User: The target is a type II toxin-antitoxin system RelE/ParE family toxin from Lachnospiraceae.

Target sequence: MITYDIDYSPQAIRDMDDIFDDVLLVSCDLDITHRYLDDLQDKIESMSKHPKTGTPLYYEELFTGYYSVRFKEYLAFYRLEGTMMYVDRVLQRKRDYMSILFGHVKDEDKPF

Starting minibinder: QNILEEVEETLQELLEEILEAPISPADRQLALNKLEEGAQHFADLVEENPGVSIDDPKFVREMRKGLKAVLAVLKRAIERFAENNQ

Computed backbone of the complex, before any changes:
């Protein structure tokens, strides 16, 4: 059994800081907010032993290399390289995360 | 003097702090967005309590909880953004 080491991108760290702020504004309670963010991080890190059990992300039927894991209204998007789990973004699942992850691409400029 | 005036004064002071902070233009916009979201919370509290006296102890307590939360959010964000801008 291989346990993947997890690396959070600078963007993912900023995403989680924004989530902390959003939860604090809604709950008005620091303890609730800390527990919420701890639970979010625990959920992401729970994937470290079986990271391919995350939801694979496809763009036009092609696997993008991203997996996702859900916690409440958020999705954490990660890539696997060697024995590493790279968490690139943590975004609300209602957002247009395809645009956020891959940018605005014209058909003639699509990377796939 | 009253809780609404206290909220308005605090939001104005936070706005000034955001505008003066040594942070990037992108981070300044993010901080302004957080302030607007916090301000909306107070508008929602007023709208959710029609006819409630401005001096009602429960209403004042909820408004103060929100005020502490907004202060914490913006102080933390400005600190993070300033550290990133070093």
């Amino acid at each position: 059994m291989i346990t993947y080491d997890i690396d959070y991108s600078p963007q993912a760290i900023r995403d989680m800081d924004d989530i902390f702020d959003d939860v604090l504004l809604v709950s008005c309670d620091l303890d609730i907010t800390h527990r919420y963010l701890d639970d979010l991080q625990d959920k992401i890190e729970s994937m470290s032993k079986h990271p391919k059990t995350g939801t694979p992300l496809y763009y036009e039927e092609l696997f993008t290399g991203y997996y996702s894991v859900r916690f409440k209204e958020y999705l954490a998007f990660y890539r696997l390289e060697g024995t590493m789990m790279y968490v690139d973004r943590v975004l609300q699942r209602k957002r247009d995360y395809m645009s956020i992850l891959f940018g605005h691409v014209k058909d003639e400029d699509k990377p796939f | 003097q009253n809780i609404l005036e206290e909220v308005e004064e605090t939001l104005q002071e936070l706005l000034e702090e955001i505008l003066e902070a040594p942070i990037s233009p992108a981070d300044r916009q993010l901080a302004l967005n957080k302030l607007e979201e916090g301000a909306q919370h107070f508008a929602d509290l007023v709208e959710e309590n029609p006819g409630v006296s401005i001096d009602d102890p429960k209403f004042v307590r909820e408004m103060r909880k929100g005020l502490k939360a907004v202060l914490a959010v913006l102080k933390r964000a400005i600190e993070r953004f300033a550290e990133n801008n070093q």

Model: All structures and outcomes here are computed from models of the interface, not measured.

User: What do the binder swaps Lys34Ile and Arg76Pro do?

Model: They are predicted to destabilize the complex greatly, leaving no reliable binding pose. Lys34 normally forms salt bridges with target Asp18 and Asp21, while Arg76 rests against target Phe20. Both charges vanish, and proline probably disrupts the binder's third helix. The starting sequence remains the working design.

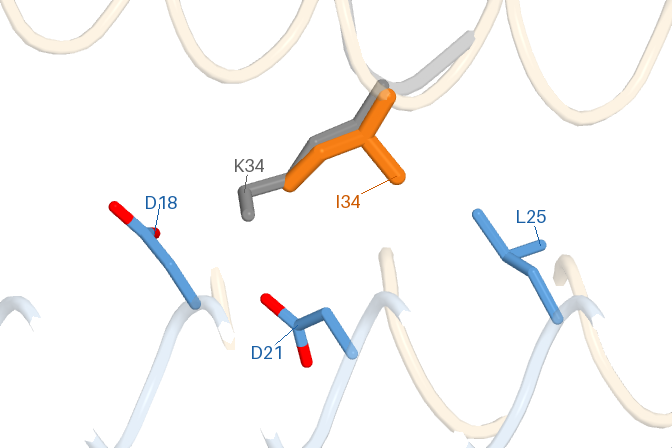
Lys34Ile overlaid on the earlier pose, with the old side chain gray, the new one orange, and target Asp18, Asp21 and Leu25 blue. In every panel, a dashed line is a polar contact in that particular model; the text counts only contacts that most of the models share.

User: What about Glu37Asn with Arg80Val?

Model: This is a large predicted loss, and the binder's placement becomes uncertain. Removing Glu37's negative charge near target Asp22 might help, but valine cannot reproduce Arg80's salt bridges to target Asp17 and Asp21. Neither swap stays.

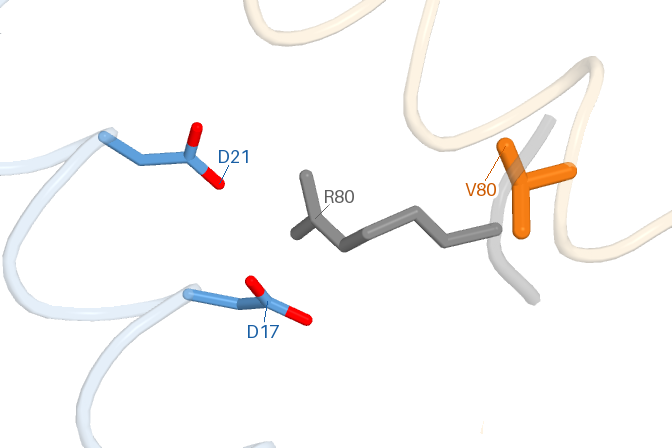
Arg80Val beside target Asp17 and Asp21.

User: And Gly38Phe with Arg80Asn?

Model: The modelled interface deteriorates sharply, so both are dropped. Gly38 only grazes target Leu25, and a ring may not fit there, while asparagine lacks Arg80's charge and reach. No dependable pose shows which matters.

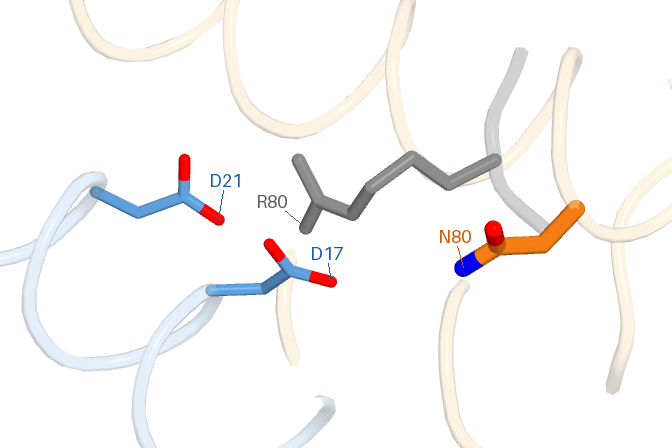
Arg80Asn overlaid on the earlier pose near target Asp17 and Asp21.

User: How do Val70Leu and Arg76Trp fare?

Model: They are computed to be highly unfavorable and are discarded. Val70 sits against target Leu25, and Arg76 against target Phe20. Bulkier replacements may crowd these contacts, though their positions are unresolved.

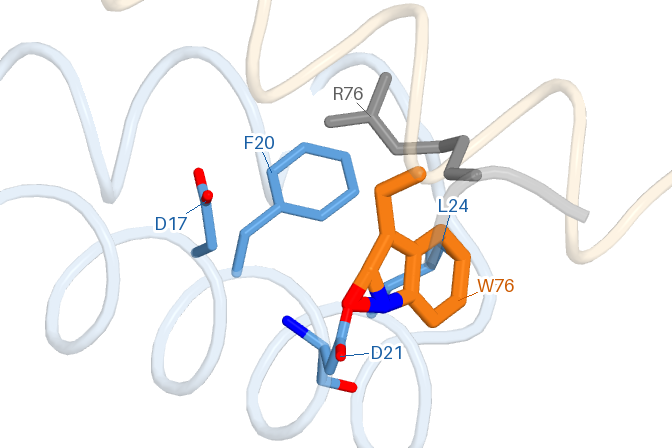
Arg76Trp with target Asp17, Phe20, Asp21 and Leu24.

User: Suppose the step is Val73Leu with Arg76Pro?

Model: A steep predicted loss rules it out, with no convincing pose. Val73 nestles among target Asp21, Leu24 and Leu25, where leucine may be too long, but the proline alone could be responsible.

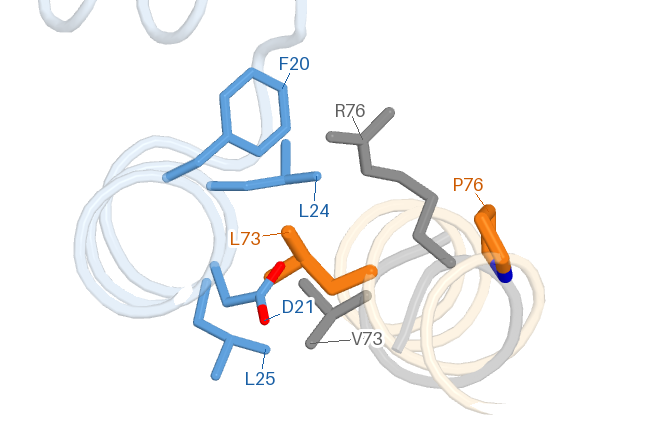
Val73Leu and Arg76Pro overlaid on the earlier pose by target Phe20, Asp21, Leu24 and Leu25.

User: What happens with Lys34Tyr and Gly38Asn?

Model: The pair is predicted to destabilize the complex severely and is set aside. Tyrosine cannot replace Lys34's salt bridges, and asparagine brings a polar group toward target Leu25. Either might explain why no clear pose emerges.

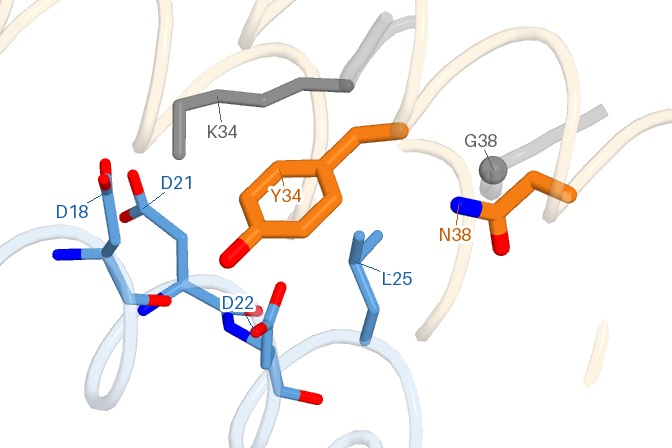
Lys34Tyr and Gly38Asn overlaid on the earlier pose near target Asp18, Asp21, Asp22 and Leu25.

User: And Arg76Pro with Arg80Ala?

Model: This step is computed to be very unfavorable and is not kept. It removes the side chains lying against target Phe20 and Asp17, sacrifices Arg80's salt bridges and probably distorts the helix. The binder cannot be placed reliably.

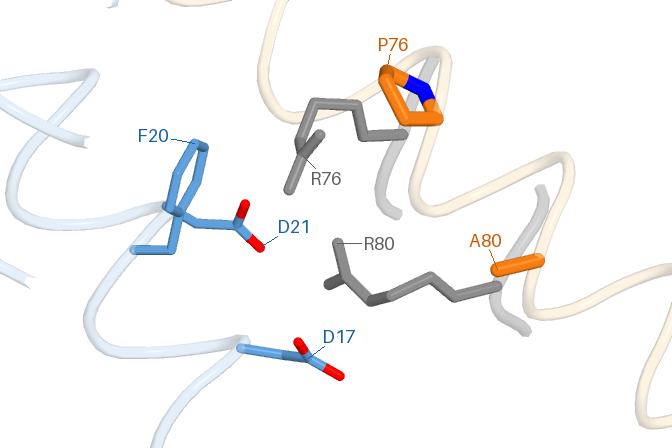
Arg80Ala and Arg76Pro overlaid on the earlier pose beside target Asp17, Phe20 and Asp21.

User: What comes of Lys65Tyr with Val73Leu?

Model: The modelled interface deteriorates badly, so the working design stands. Lys65 ordinarily leans on Cys28 in a target loop, and Val73 on the adjoining target helix. Added bulk may fit poorly at either site, but there is no trustworthy pose to check.

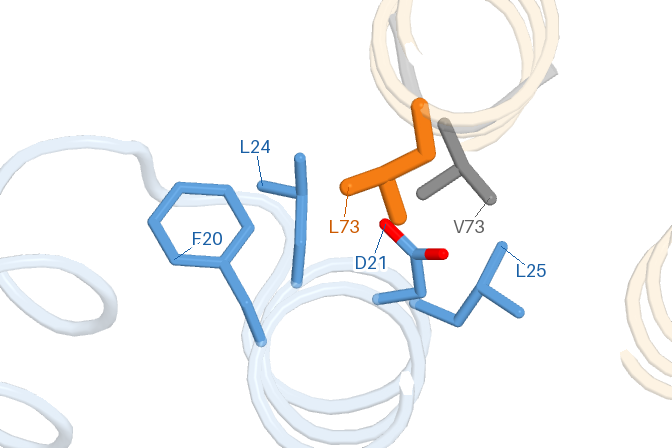
Val73Leu overlaid on the earlier pose among target Phe20, Asp21, Leu24 and Leu25.

User: How about Gln1Met and Gly66Leu?

Model: They bring a large predicted loss and are left behind. Gln1 has no lasting target contact, Gly66 only brushes target Cys28, and the variant's placement is uncertain. These contacts do not explain the result.

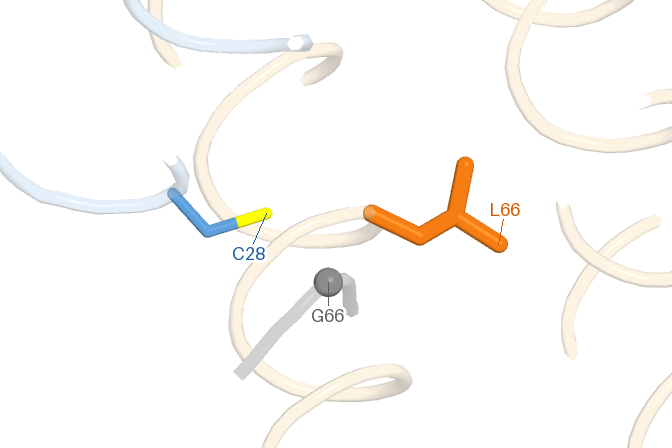
Gly66Leu overlaid on the earlier pose near target Cys28.

User: What do His41Trp and Arg80Tyr do?

Model: They are computed to be strongly unfavorable, and neither is retained. Tryptophan enlarges a side chain already touching target Cys28, while tyrosine removes the charge facing target Asp17 and Asp21. Both could contribute to the unsettled pose.

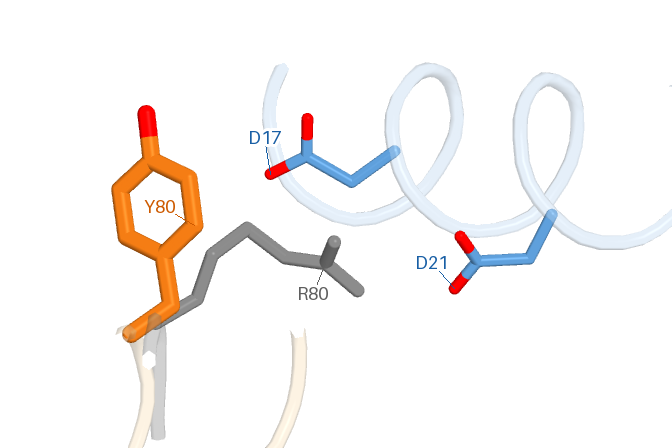
Arg80Tyr overlaid on the earlier pose by target Asp17 and Asp21.

User: And Ala69Ile with Ala72Gly?

Model: The predicted loss is large, with no credible pose. Ala69 fits against target Leu24 and Cys28, perhaps too snugly for isoleucine. Ala72 hardly reaches that leucine, but glycine may loosen the binder's helix. The working design is still the starting sequence.

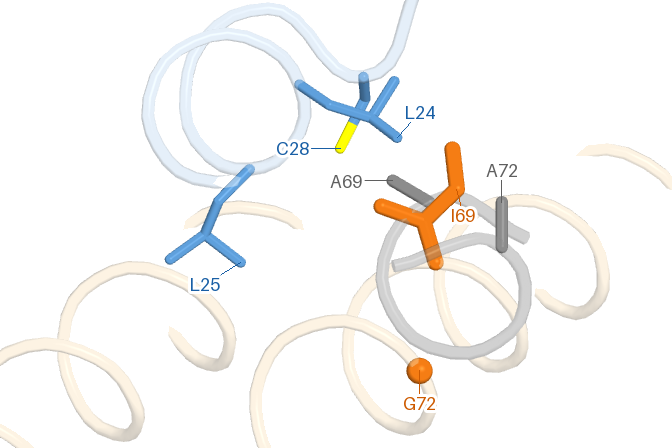
Ala69Ile and Ala72Gly with target Leu24, Leu25 and Cys28.

User: What about Gly66Tyr with Ala69Phe?

Model: These are predicted to destabilize the complex heavily and are dropped. Aromatic rings replace tiny residues facing target Cys28 and could hold the helices apart, although the resulting arrangement is unclear.

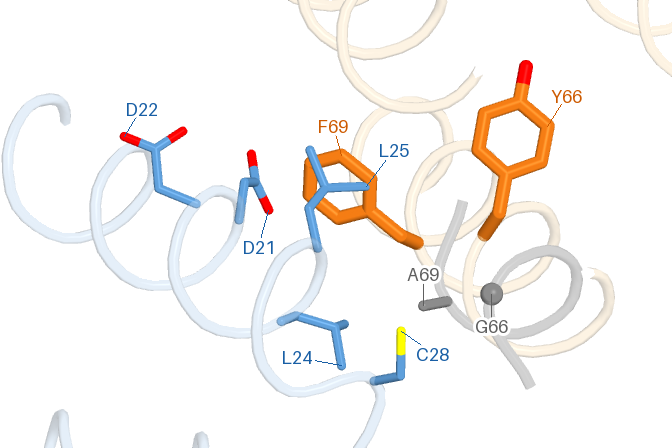
Ala69Phe and Gly66Tyr overlaid on the earlier pose near target Leu24, Leu25 and Cys28.

User: How do Glu37Val and Gly66Met fare?

Model: The modelled interface improves, and this becomes the working design. Glu37 holds a negative charge near target Asp22, whereas valine is neutral and contacts target Leu25. Met66 settles against target Cys28, which glycine scarcely reaches. Less repulsion and fuller packing probably help, but their shares cannot be separated.

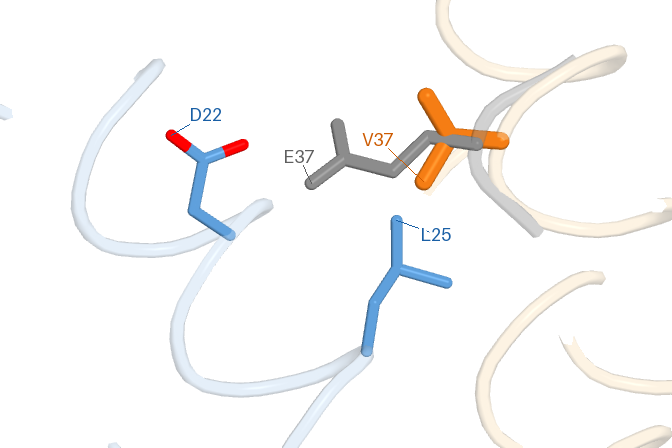
Glu37Val beside target Asp22 and Leu25.

User: What happens with Met66Leu and Ala72Ile?

Model: They are predicted to stabilize the complex, and both carry forward. Leu66 keeps the contact with target Cys28, so leucine is acceptable here despite its earlier showing alongside Gln1Met. Ile72 reaches target Leu24 and Leu30, plausibly covering hydrophobic surface that alanine leaves exposed. Elsewhere, binder His41 now meets target Leu25, and binder Arg76 gains a salt bridge to target Asp21.

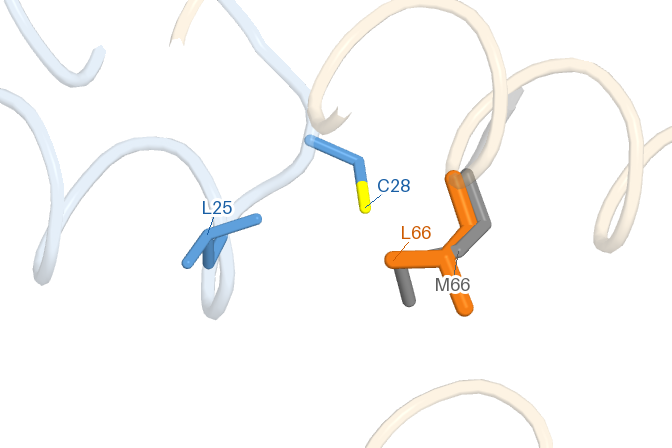
Met66Leu with target Leu25 and Cys28.

User: And Lys34Arg with Asn84His?

Model: That is a large predicted loss, leaving the working design unchanged. Arg34 preserves the salt bridges to target Asp18 and Asp21, and His84 gives up only a glancing contact with target Arg14. Such small contact changes do not account for the drop.

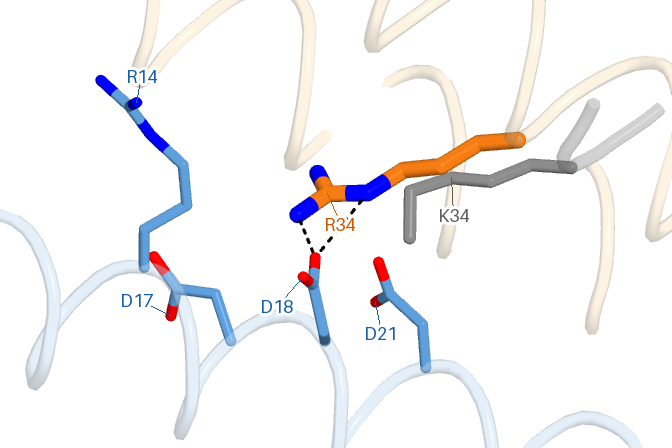
Lys34Arg among target Arg14, Asp17, Asp18 and Asp21.

User: Suppose the step is Leu71Ile with Leu74Val?

Model: It is computed to be favorable, and both swaps join the working design. Neither position steadily touches the target before or after. However, binder Lys34 regains packing against target Asp21, and binder Arg76 adds a hydrogen bond to the backbone of target Asp17. The swaps may act indirectly, by adjusting how the third helix sits.

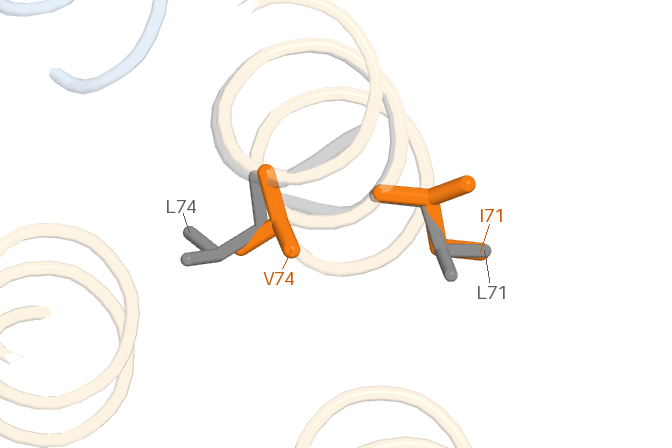
Leu71Ile and Leu74Val, with no target residue close enough to draw.

User: What comes of Lys65Val and Leu66Asn?

Model: The modelled interface deteriorates greatly, so neither stays. Both positions still touch target Cys28, but binder Val70 loses target Leu25, and binder Arg76 loses its hydrogen bond to the target backbone. A branched residue at 65 or a polar one at 66 may shift the helix.

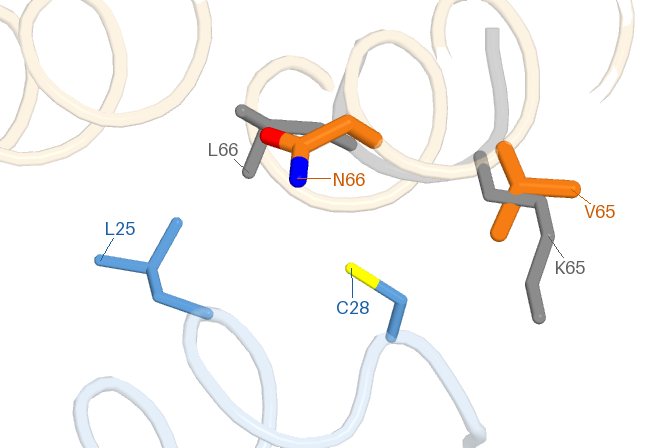
Leu66Asn and Lys65Val near target Leu25 and Cys28.

User: How about Lys34Asn with Leu66Phe?

Model: They are predicted to destabilize the complex severely and are discarded. Asparagine cannot form Lys34's salt bridges to target Asp18 and Asp21, and phenylalanine may crowd target Cys28. No reliable pose remains to distinguish these possibilities.

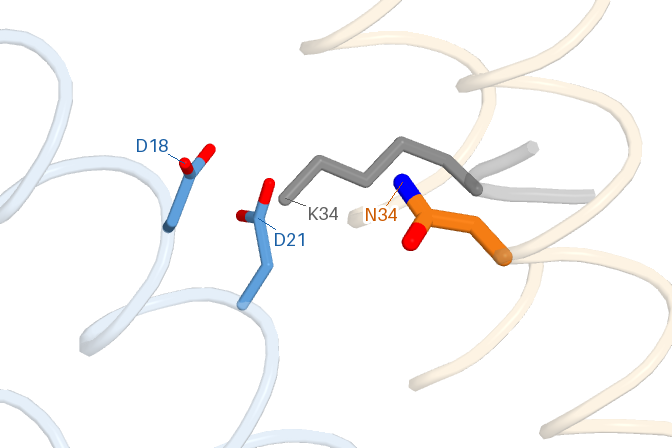
Lys34Asn beside target Asp18 and Asp21.

User: Which design comes out best, and what does this target want from a binder?

Model: The best carries Glu37Val, Gly66Leu, Leu71Ile, Ala72Ile and Leu74Val, together a large predicted gain over the start.

Final sequence: QNILEEVEETLQELLEEILEAPISPADRQLALNKLEVGAQHFADLVEENPGVSIDDPKFVREMRKLLKAVIIVVKRAIERFAENNQ

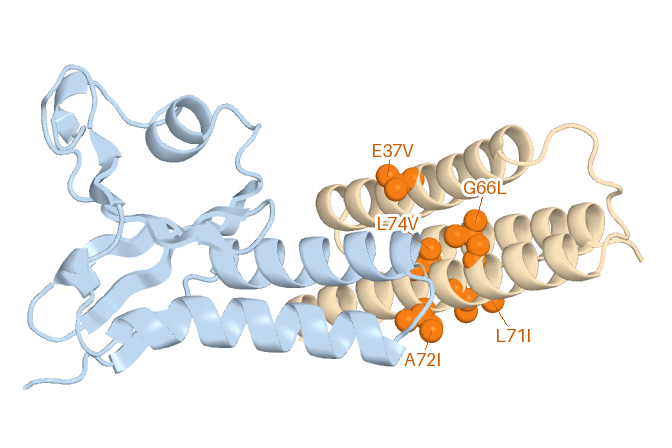
The final complex, with the target pale blue, the binder pale orange and side chains that differ from the start as orange spheres.

The predictions favor positive side chains facing target Asp17, Asp18 and Asp21, supplied by binder Lys34, Arg76 and Arg80, with Arg76 also lying against target Phe20. Beside this acidic patch, they favor small to medium nonpolar side chains: binder Leu66, Ala69, Val70, Ile72 and Val73 cover target Leu24, Leu25, Cys28 and Leu30, helped by binder His41 and Lys65. The favored binder also has a neutral residue at 37, and Ile71 and Val74 away from the interface.

Because the swaps come in pairs, individual effects remain inferences. Still, the predictions argue against removing the binder's positive charges at 34, 76 and 80, putting proline in its third helix, or adding aromatic rings along the contact face.